The target is an acyl carrier protein from Eubacteriales, possibly a single domain of it: MEEKNIEFHRDRVYDTLKNIFMQRFSIDIVQQEGKFLDKHLLGWDIGLSARDLLYLYFDIEKEFGVTIPEDDIAEGKFTTFNNIVEMLCNIFEKSSKEAV

The starting binder is a nanobody, numbered sequentially along its chain: EVQLQASGGGLVQAGGSLRLSCAASGRTSDLGVMAWFRQAPGKEREFVTAINLRGGLTSYTDSVKGRFTISRDNAKNTVYLEMNSLKPEDTAVYYCATDYLGGGLSNRRVEEYDYWGQGTQVTVSS

Co-folded model of the target and the binder:
Amino acid sequence: MEEKNIEFHRDRVYDTLKNIFMQRFSIDIVQQEGKFLDKHLLGWDIGLSARDLLYLYFDIEKEFGVTIPEDDIAEGKFTTFNNIVEMLCNIFEKSSKEAV
Amino acid sequence: EVQLQASGGGLVQAGGSLRLSCAASGRTSDLGVMAWFRQAPGKEREFVTAINLRGGLTSYTDSVKGRFTISRDNAKNTVYLEMNSLKPEDTAVYYCATDYLGGGLSNRRVEEYDYWGQGTQVTVSS
């Protein structure tokens, strides 16, 4: 029950982030059976630039309505698609808990 | 340095298919990306699709997703564009373009590509 709700939140984060990559970069990031989801965004398999990551950062804050904590950036959570999904899920879980 | 040759254009009826090729010759090592752009009469050249030559990641503009497929044959230094379910609005001169190291698949602007092939005409009749 609660685990199913957590999965729906993760699925929604996943789908929203996928759509951000589509709108910003024209990339279906989940292509080829998810081959790229754990690849470093700056790495040669994907090849985003630092400027691309800056656009992605602002798009994420806008679309999700969040402020990404500086500690999450410093800890390297903003590096792969899957790491970003997990980071966002943790942000939303904290916000839900604090609102109670 | 690198020279690009685009080919495979032609006249097809709506719903038909074509396959375009872009062959690279000369200095082809360190090419990072190959892209297709198209230009309809009286319009600006617009991005269609690209492929990362290192990892194979692809990108597509919204109007061609599900209908067009980009692929590569690194042994032949050639990229292909399979165009299916063609529509009259796909009518354009198709250009391939490339650049050396740098620039990710977000490079959808003409200015991001230094090397261009000659265009190949695709005409889709209704």

Every structure and binding effect we discuss is a computed prediction, and none is measured.

We begin with three CDR2 mutations: arginine 54 to lysine, leucine 57 to arginine and serine 59 to histidine. The predicted interface is far less stable, and the variant finds no reliable pose. In the starting design, our reference, Arg54 rests against the target's Trp44, Leu57 against its Ile27, Gln31, Phe36 and Ile46, and Ser59 only grazes the surface. A charge in Leu57's largely hydrophobic site is a likely problem, though we cannot separate the mutations.

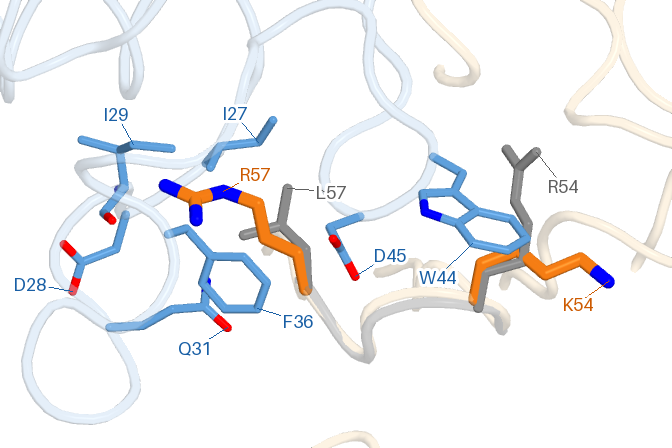
Leucine 57 to arginine and arginine 54 to lysine, overlaid on the reference pose near target Ile27, Phe36 and Trp44, with old side chains gray, new ones orange and target residues blue. Only one of the repeated predictions is pictured each time, with dashes for its possible hydrogen bonds; a bond that most other predictions lack is treated as absent in the text.

Introducing asparagine 52 to serine, leucine 57 to valine and serine 106 to arginine sharply lowers predicted affinity. Again, no pose is convincing. In the reference, Asn52 hydrogen-bonds to the target's Trp44 backbone, while Ser106 touches its Phe25 and bonds to its Asp52. Shorter side chains at 52 and 57 may fall short of their partners, and arginine may crowd position 106.

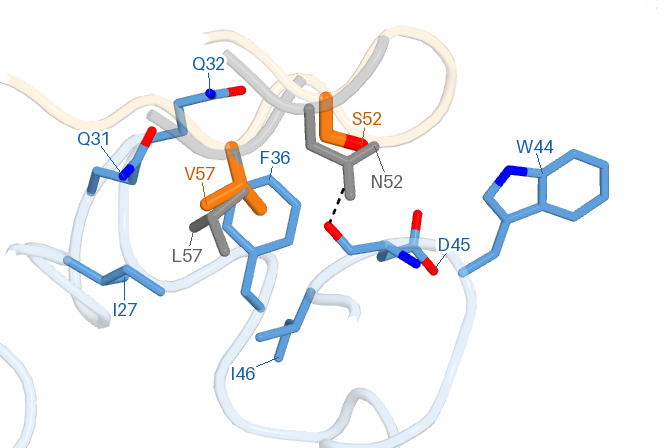
Leucine 57 to valine and asparagine 52 to serine, near target Ile27, Phe36, Trp44 and Ile46.

Adding glycine 55 to serine, asparagine 107 to lysine and arginine 109 to proline should make binding tighter. Gly55 only brushed the target, whereas Ser55 packs against its Phe36 and Asp45, bonds to the Asp45 backbone, and uses its own backbone to bond with Lys35. Lys107 makes glancing contact, Pro109 makes no lasting contact, and the binder's Arg108 loses its bond to target Ser26. Serine filling a small polar gap is an attractive explanation, but all three changed together, and all three enter the reference.

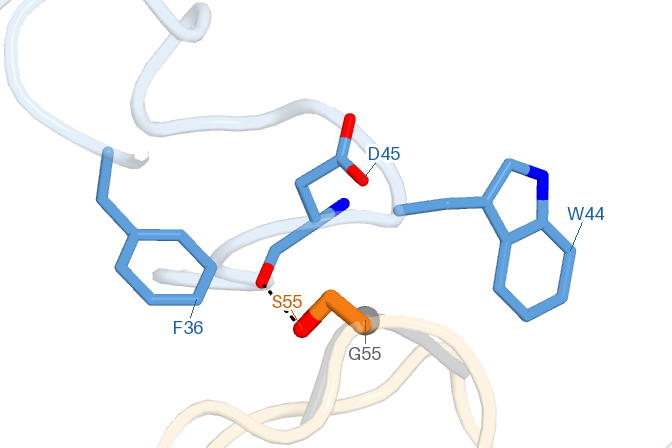
Glycine 55 to serine, beside target Phe36, Trp44 and Asp45.

What glycine 56 to proline and glycine 103 to leucine do to predicted binding is weaken it greatly. The backbone of Gly56 bonds to the target's Gln32, and Gly103 skims its Ile46 and Gly47. The variant has no dependable pose, perhaps because these loops need backbone shapes that glycine adopts easily.

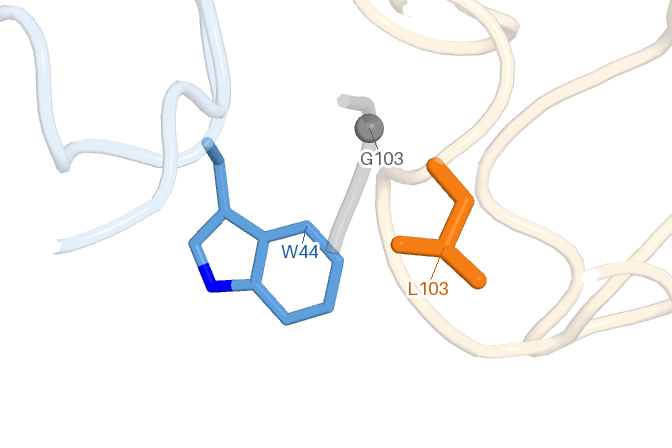
Glycine 103 to leucine, overlaid on the reference pose near target Trp44.

With leucine 101 to arginine and leucine 105 to tyrosine, the modelled interface is more stable. Leu105 packed only against the target's Ile27. Tyr105 also reaches Phe25, Leu48 and Asp52, and hydrogen-bonds to that aspartate, so a ring with a polar tip seems suited to this mixed surface. The binder's Ser106 trades its packing on Phe25 for a bond to Ser26. Arg101 makes no steady contact, where leucine grazed target Trp44. We carry both mutations forward.

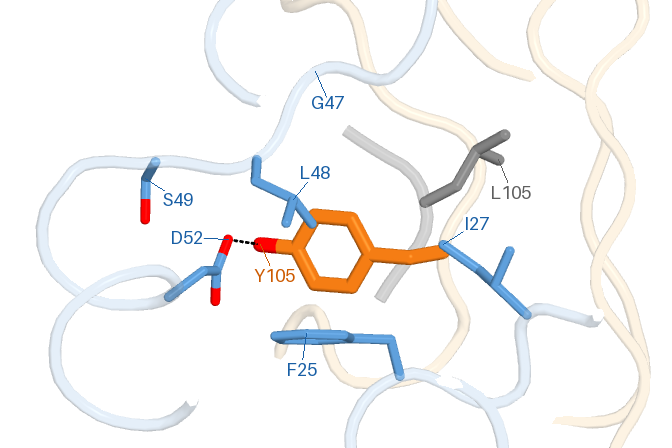
Leucine 105 to tyrosine, among target Phe25, Ile27, Leu48 and Asp52.

Introducing tyrosine 100 to serine raises predicted affinity. Neither residue holds a contact with the target, so we look at the neighbours. The binder's Arg101 now bonds to the target's Gly47 backbone and forms a salt bridge with its Asp52, and Pro109 settles against its Arg51, although Ser106 loses a backbone bond with Phe25. Removing the ring may let CDR3 reseat itself. This variant becomes the reference.

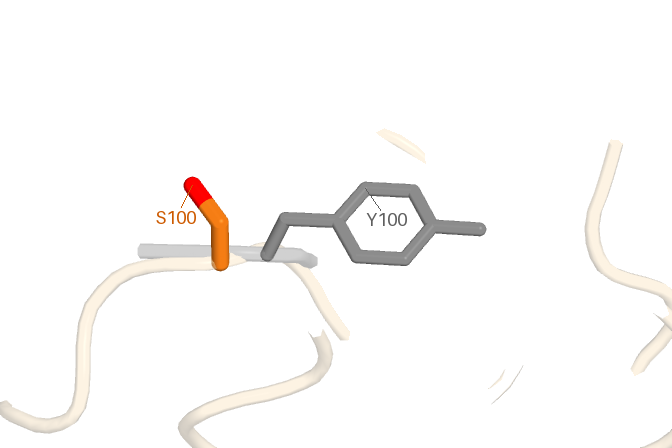
Tyrosine 100 to serine, with no target residue close enough to draw.

Adding leucine 57 to phenylalanine, threonine 58 to serine and arginine 101 to tyrosine should make binding much weaker. No pose can be trusted here. Tyrosine cannot form Arg101's salt bridge, phenylalanine may overfill the leucine's site, and serine may be less well oriented than Thr58, which bonds to target Gln31 through both backbone and side chain.

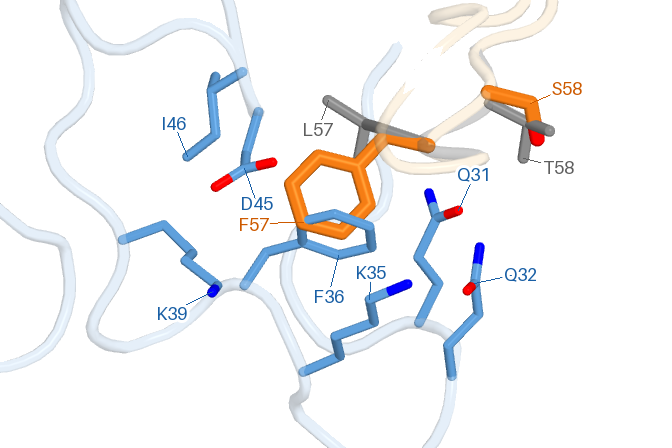
Leucine 57 to phenylalanine and threonine 58 to serine, overlaid on the reference pose near target Gln31, Phe36 and Ile46.

The computed effect of arginine 101 to histidine with lysine 107 to tryptophan is to weaken binding. Lys107 sat near a like charge, the target's Arg24, and Trp107 instead packs on its Phe25. But His101 keeps neither of arginine's bonds, Tyr105 leaves Phe25, and Pro109 leaves target Arg51. The new ring apparently cannot make up for these losses.

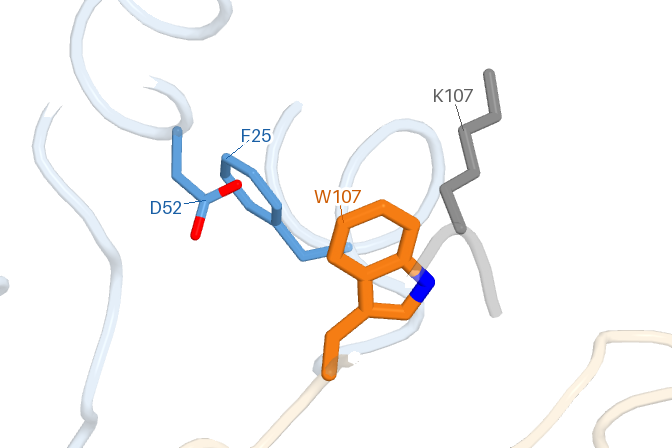
Lysine 107 to tryptophan near target Phe25 and Asp52, with the reference binder laid onto the new pose.

After arginine 54 to tryptophan, serine 59 to leucine and lysine 107 to glutamine, the interface is predicted to be far less stable. Trp54 hardly meets the target's Trp44, where arginine packed. Leu59 keeps serine's contacts with target Ser26 and Ile27, and Gln107 gains a bond to Ser26. Meanwhile Arg101 loses both its bonds, and Tyr105 its bond to target Asp52, which may matter more than the local changes.

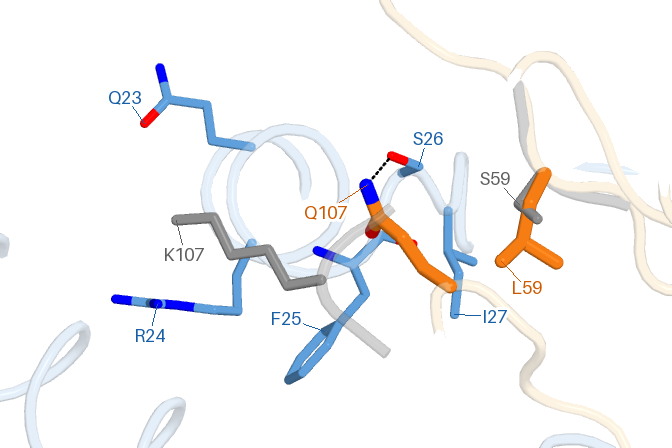
Serine 59 to leucine and lysine 107 to glutamine, near target Arg24, Phe25, Ser26 and Ile27.

Introducing lysine 107 to aspartate keeps predicted affinity about the same. Repulsion from the target's Arg24 becomes a salt bridge, and Ser106 gains bonds to the target backbone at Arg24 and Phe25. However, Asp107 lies near the target's Asp52, which loses its salt bridge with Arg101. With both charges nearby, gains and losses seem to cancel, and the reference keeps its lysine.

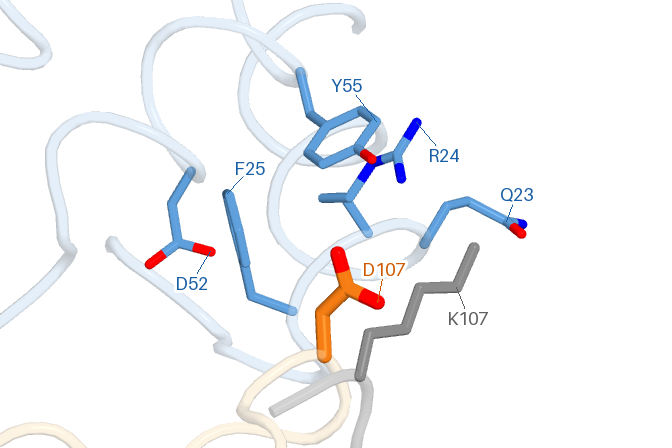
Lysine 107 to aspartate, near target Arg24, Phe25 and Asp52.

Adding asparagine 52 to aspartate and serine 106 to proline should weaken binding considerably. The binder's Asn52 bonds to the target backbone at Trp44 and Asp45, while aspartate, which lacks the amide's hydrogen donor, only brushes Trp44. Pro106 gives up the bond to target Ser26, and Arg101 loses its bonds too. New contacts from Tyr105 and Lys107 evidently fall short.

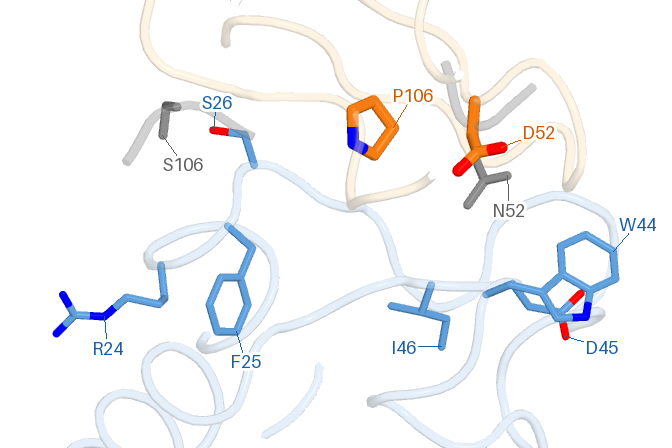
Asparagine 52 to aspartate and serine 106 to proline, near target Phe25, Ser26, Trp44 and Asp45.

What glycine 56 to glutamine does, in the model, is weaken binding. The backbone bond to target Gln32 survives, so the local contacts don't explain it. The losses appear over in CDR3, where Arg101 lets go of target Gly47 and Asp52 and Tyr105 loses its bond to Asp52. A change in CDR2 may shift how the whole binder sits.

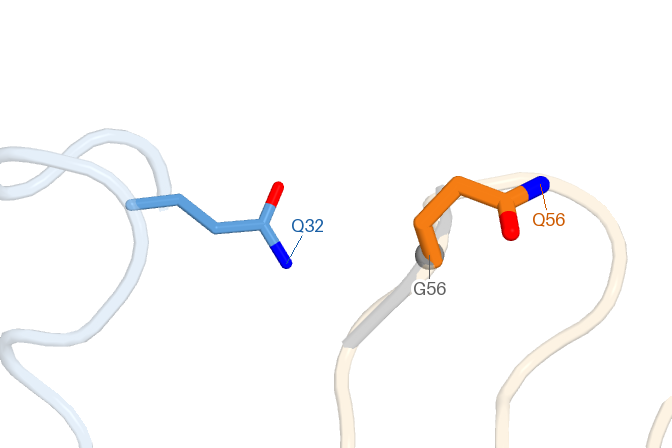
Glycine 56 to glutamine, beside target Gln32.

The modelled interface after glycine 56 to proline, serine 59 to asparagine and glycine 102 to leucine is far less stable, with no settled pose. In the reference, Gly56 bonds to target Gln32, Ser59 packs on Ser26 and Ile27, and Gly102 skims Trp44, Ile46 and Gly47. As with the earlier proline at 56, a second glycine changes too, so we can only suspect restricted backbones or crowding.

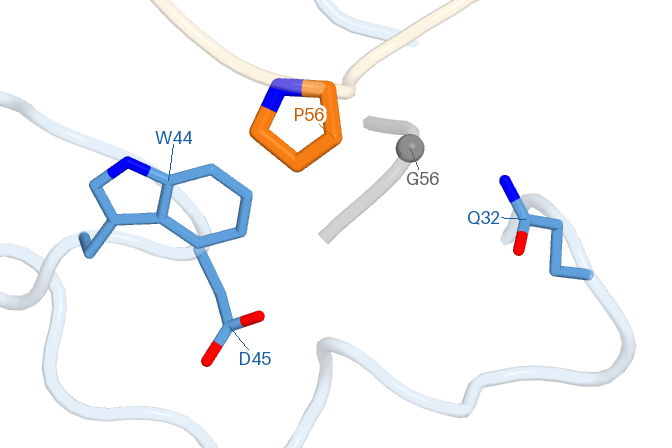
Glycine 56 to proline, near target Gln32, Trp44 and Asp45.

Introducing glutamate 112 to lysine lowers predicted affinity. Glu112 forms a salt bridge with the target's Arg51, whereas lysine carries the same charge as that arginine and makes no lasting contact. Arg101's bonds disappear as well, suggesting that the bridge helps hold CDR3 in place.

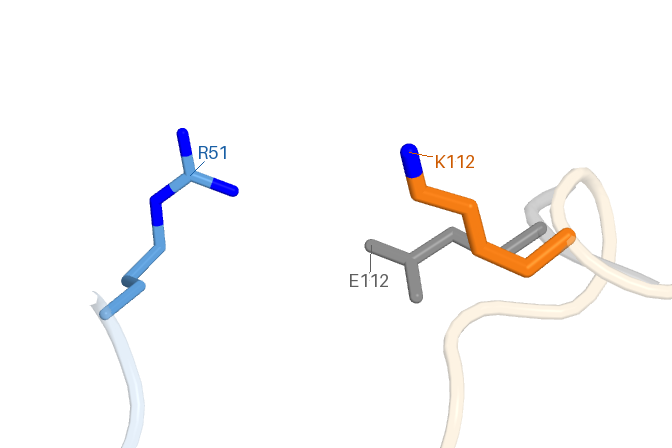
Glutamate 112 to lysine, near target Arg51.

Adding threonine 58 to valine should make binding weaker. Valine has nearly the same shape but no hydroxyl, so the backbone bond to target Gln31 stays and the side-chain bond goes. Arg101 also loses its bonds, and Lys107 replaces Ser106 in bonding to target Ser26. The hydroxyl appears to be worth keeping.

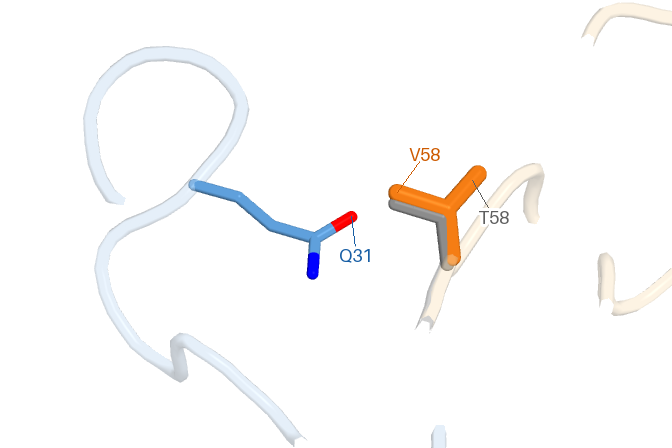
Threonine 58 to valine, beside target Gln31.

Together, leucine 57 to valine, serine 100 to glycine and lysine 107 to asparagine greatly weaken computed binding. Val57 still touches the target's Gln31 and Phe36 but no longer its Ile27 or Ile46. Gly100, like serine, has no steady contact, and Asn107 only grazes the surface. Ser55's bond to target Lys35 and Arg101's bonds are lost. An underfilled site at 57 is plausible, though not isolated here.

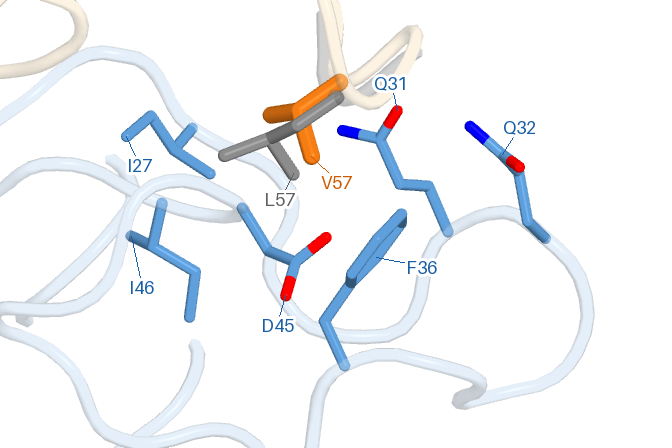
Leucine 57 to valine, among target Ile27, Gln31, Phe36 and Ile46.

With leucine 57 to isoleucine alone, the predicted interface is far less stable. Isoleucine keeps the target's Ile27, Gln31 and Phe36 but misses Ile46, while Ser55 loses its bond to Lys35 and Pro109 its packing on Arg51. These side chains are equal in size and similarly hydrophobic, so we infer that shape matters: isoleucine, like valine, branches right beside the backbone.

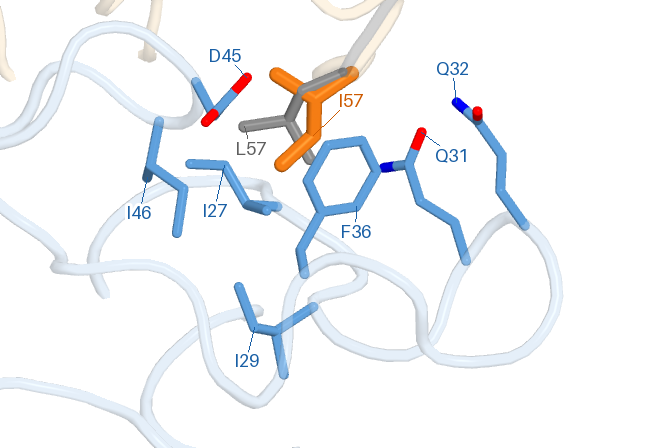
Leucine 57 to isoleucine, among target Ile27, Gln31, Phe36 and Ile46.

Introducing asparagine 52 to glycine, leucine 57 to isoleucine and lysine 107 to leucine steeply lowers predicted affinity, leaving no credible pose. Glycine removes the amide that bonds to the target backbone at Trp44 and Asp45. Leucine removes the charge near target Arg24, but any benefit is hidden, and we have seen that Ile57 is costly by itself.

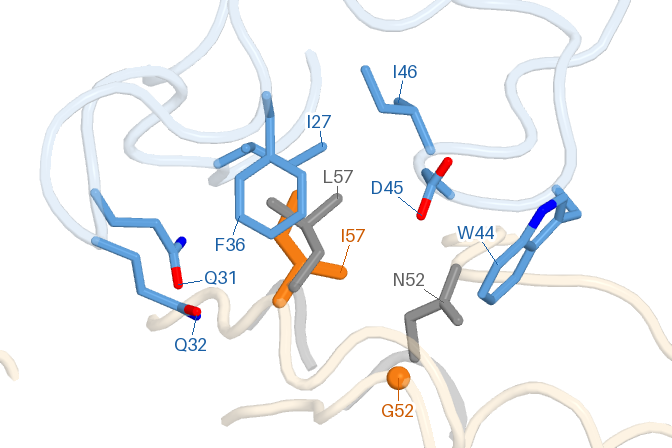
Leucine 57 to isoleucine and asparagine 52 to glycine, near target Phe36, Trp44, Asp45 and Ile46.

The best design is therefore the reference reached with tyrosine 100 to serine, carrying Ser55, Ser100, Arg101, Tyr105, Lys107 and Pro109. It is predicted to bind far better than the starting nanobody, and its interface is modelled with confidence.

Its sequence is: EVQLQASGGGLVQAGGSLRLSCAASGRTSDLGVMAWFRQAPGKEREFVTAINLRSGLTSYTDSVKGRFTISRDNAKNTVYLEMNSLKPEDTAVYYCATDSRGGGYSKRPVEEYDYWGQGTQVTVSS

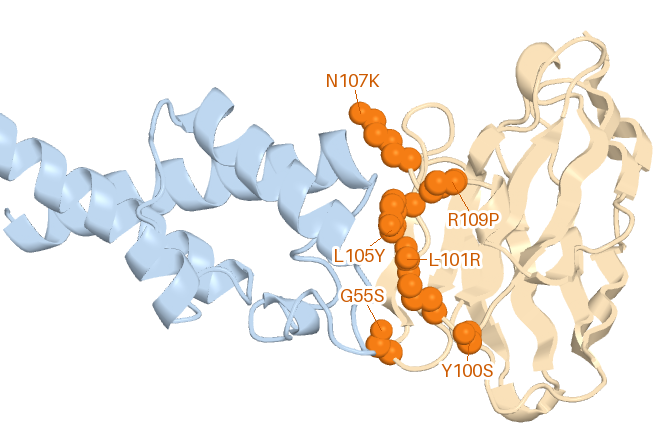
The final complex, with the target pale blue, the binder pale orange and side chains that differ from the start as orange spheres.

So what does this target want? In CDR2, the predictions favor leucine specifically at 57, against the target's Ile27, Gln31, Phe36 and Ile46. Around it they favor hydrogen-bonding side chains: Asn52 and Ser55 for the backbone around Trp44 and Asp45, and Thr58 for Gln31. The best design also keeps glycine at 56, Arg54 against Trp44, and framework Tyr60 paired backbone to backbone with Ser26.

In CDR3, they favor Tyr105 over the target's Phe25 and Leu48, with both it and Arg101 engaging Asp52, and an acidic residue at 112 facing Arg51. Serine is preferred to tyrosine at 100, apparently through its effect on the loop, while 107 accepts either charge.

The predictions argue against reshaping Leu57, adding a side chain at 56, removing the hydroxyl at 58 or reversing the charge at 112. Replacing Asn52, Ser106 or the glycines at 102 and 103 also looks risky, though those were changed only in combinations. And they favor judging each mutation across the whole interface, because changes in CDR2 repeatedly cost CDR3 its hold on the target.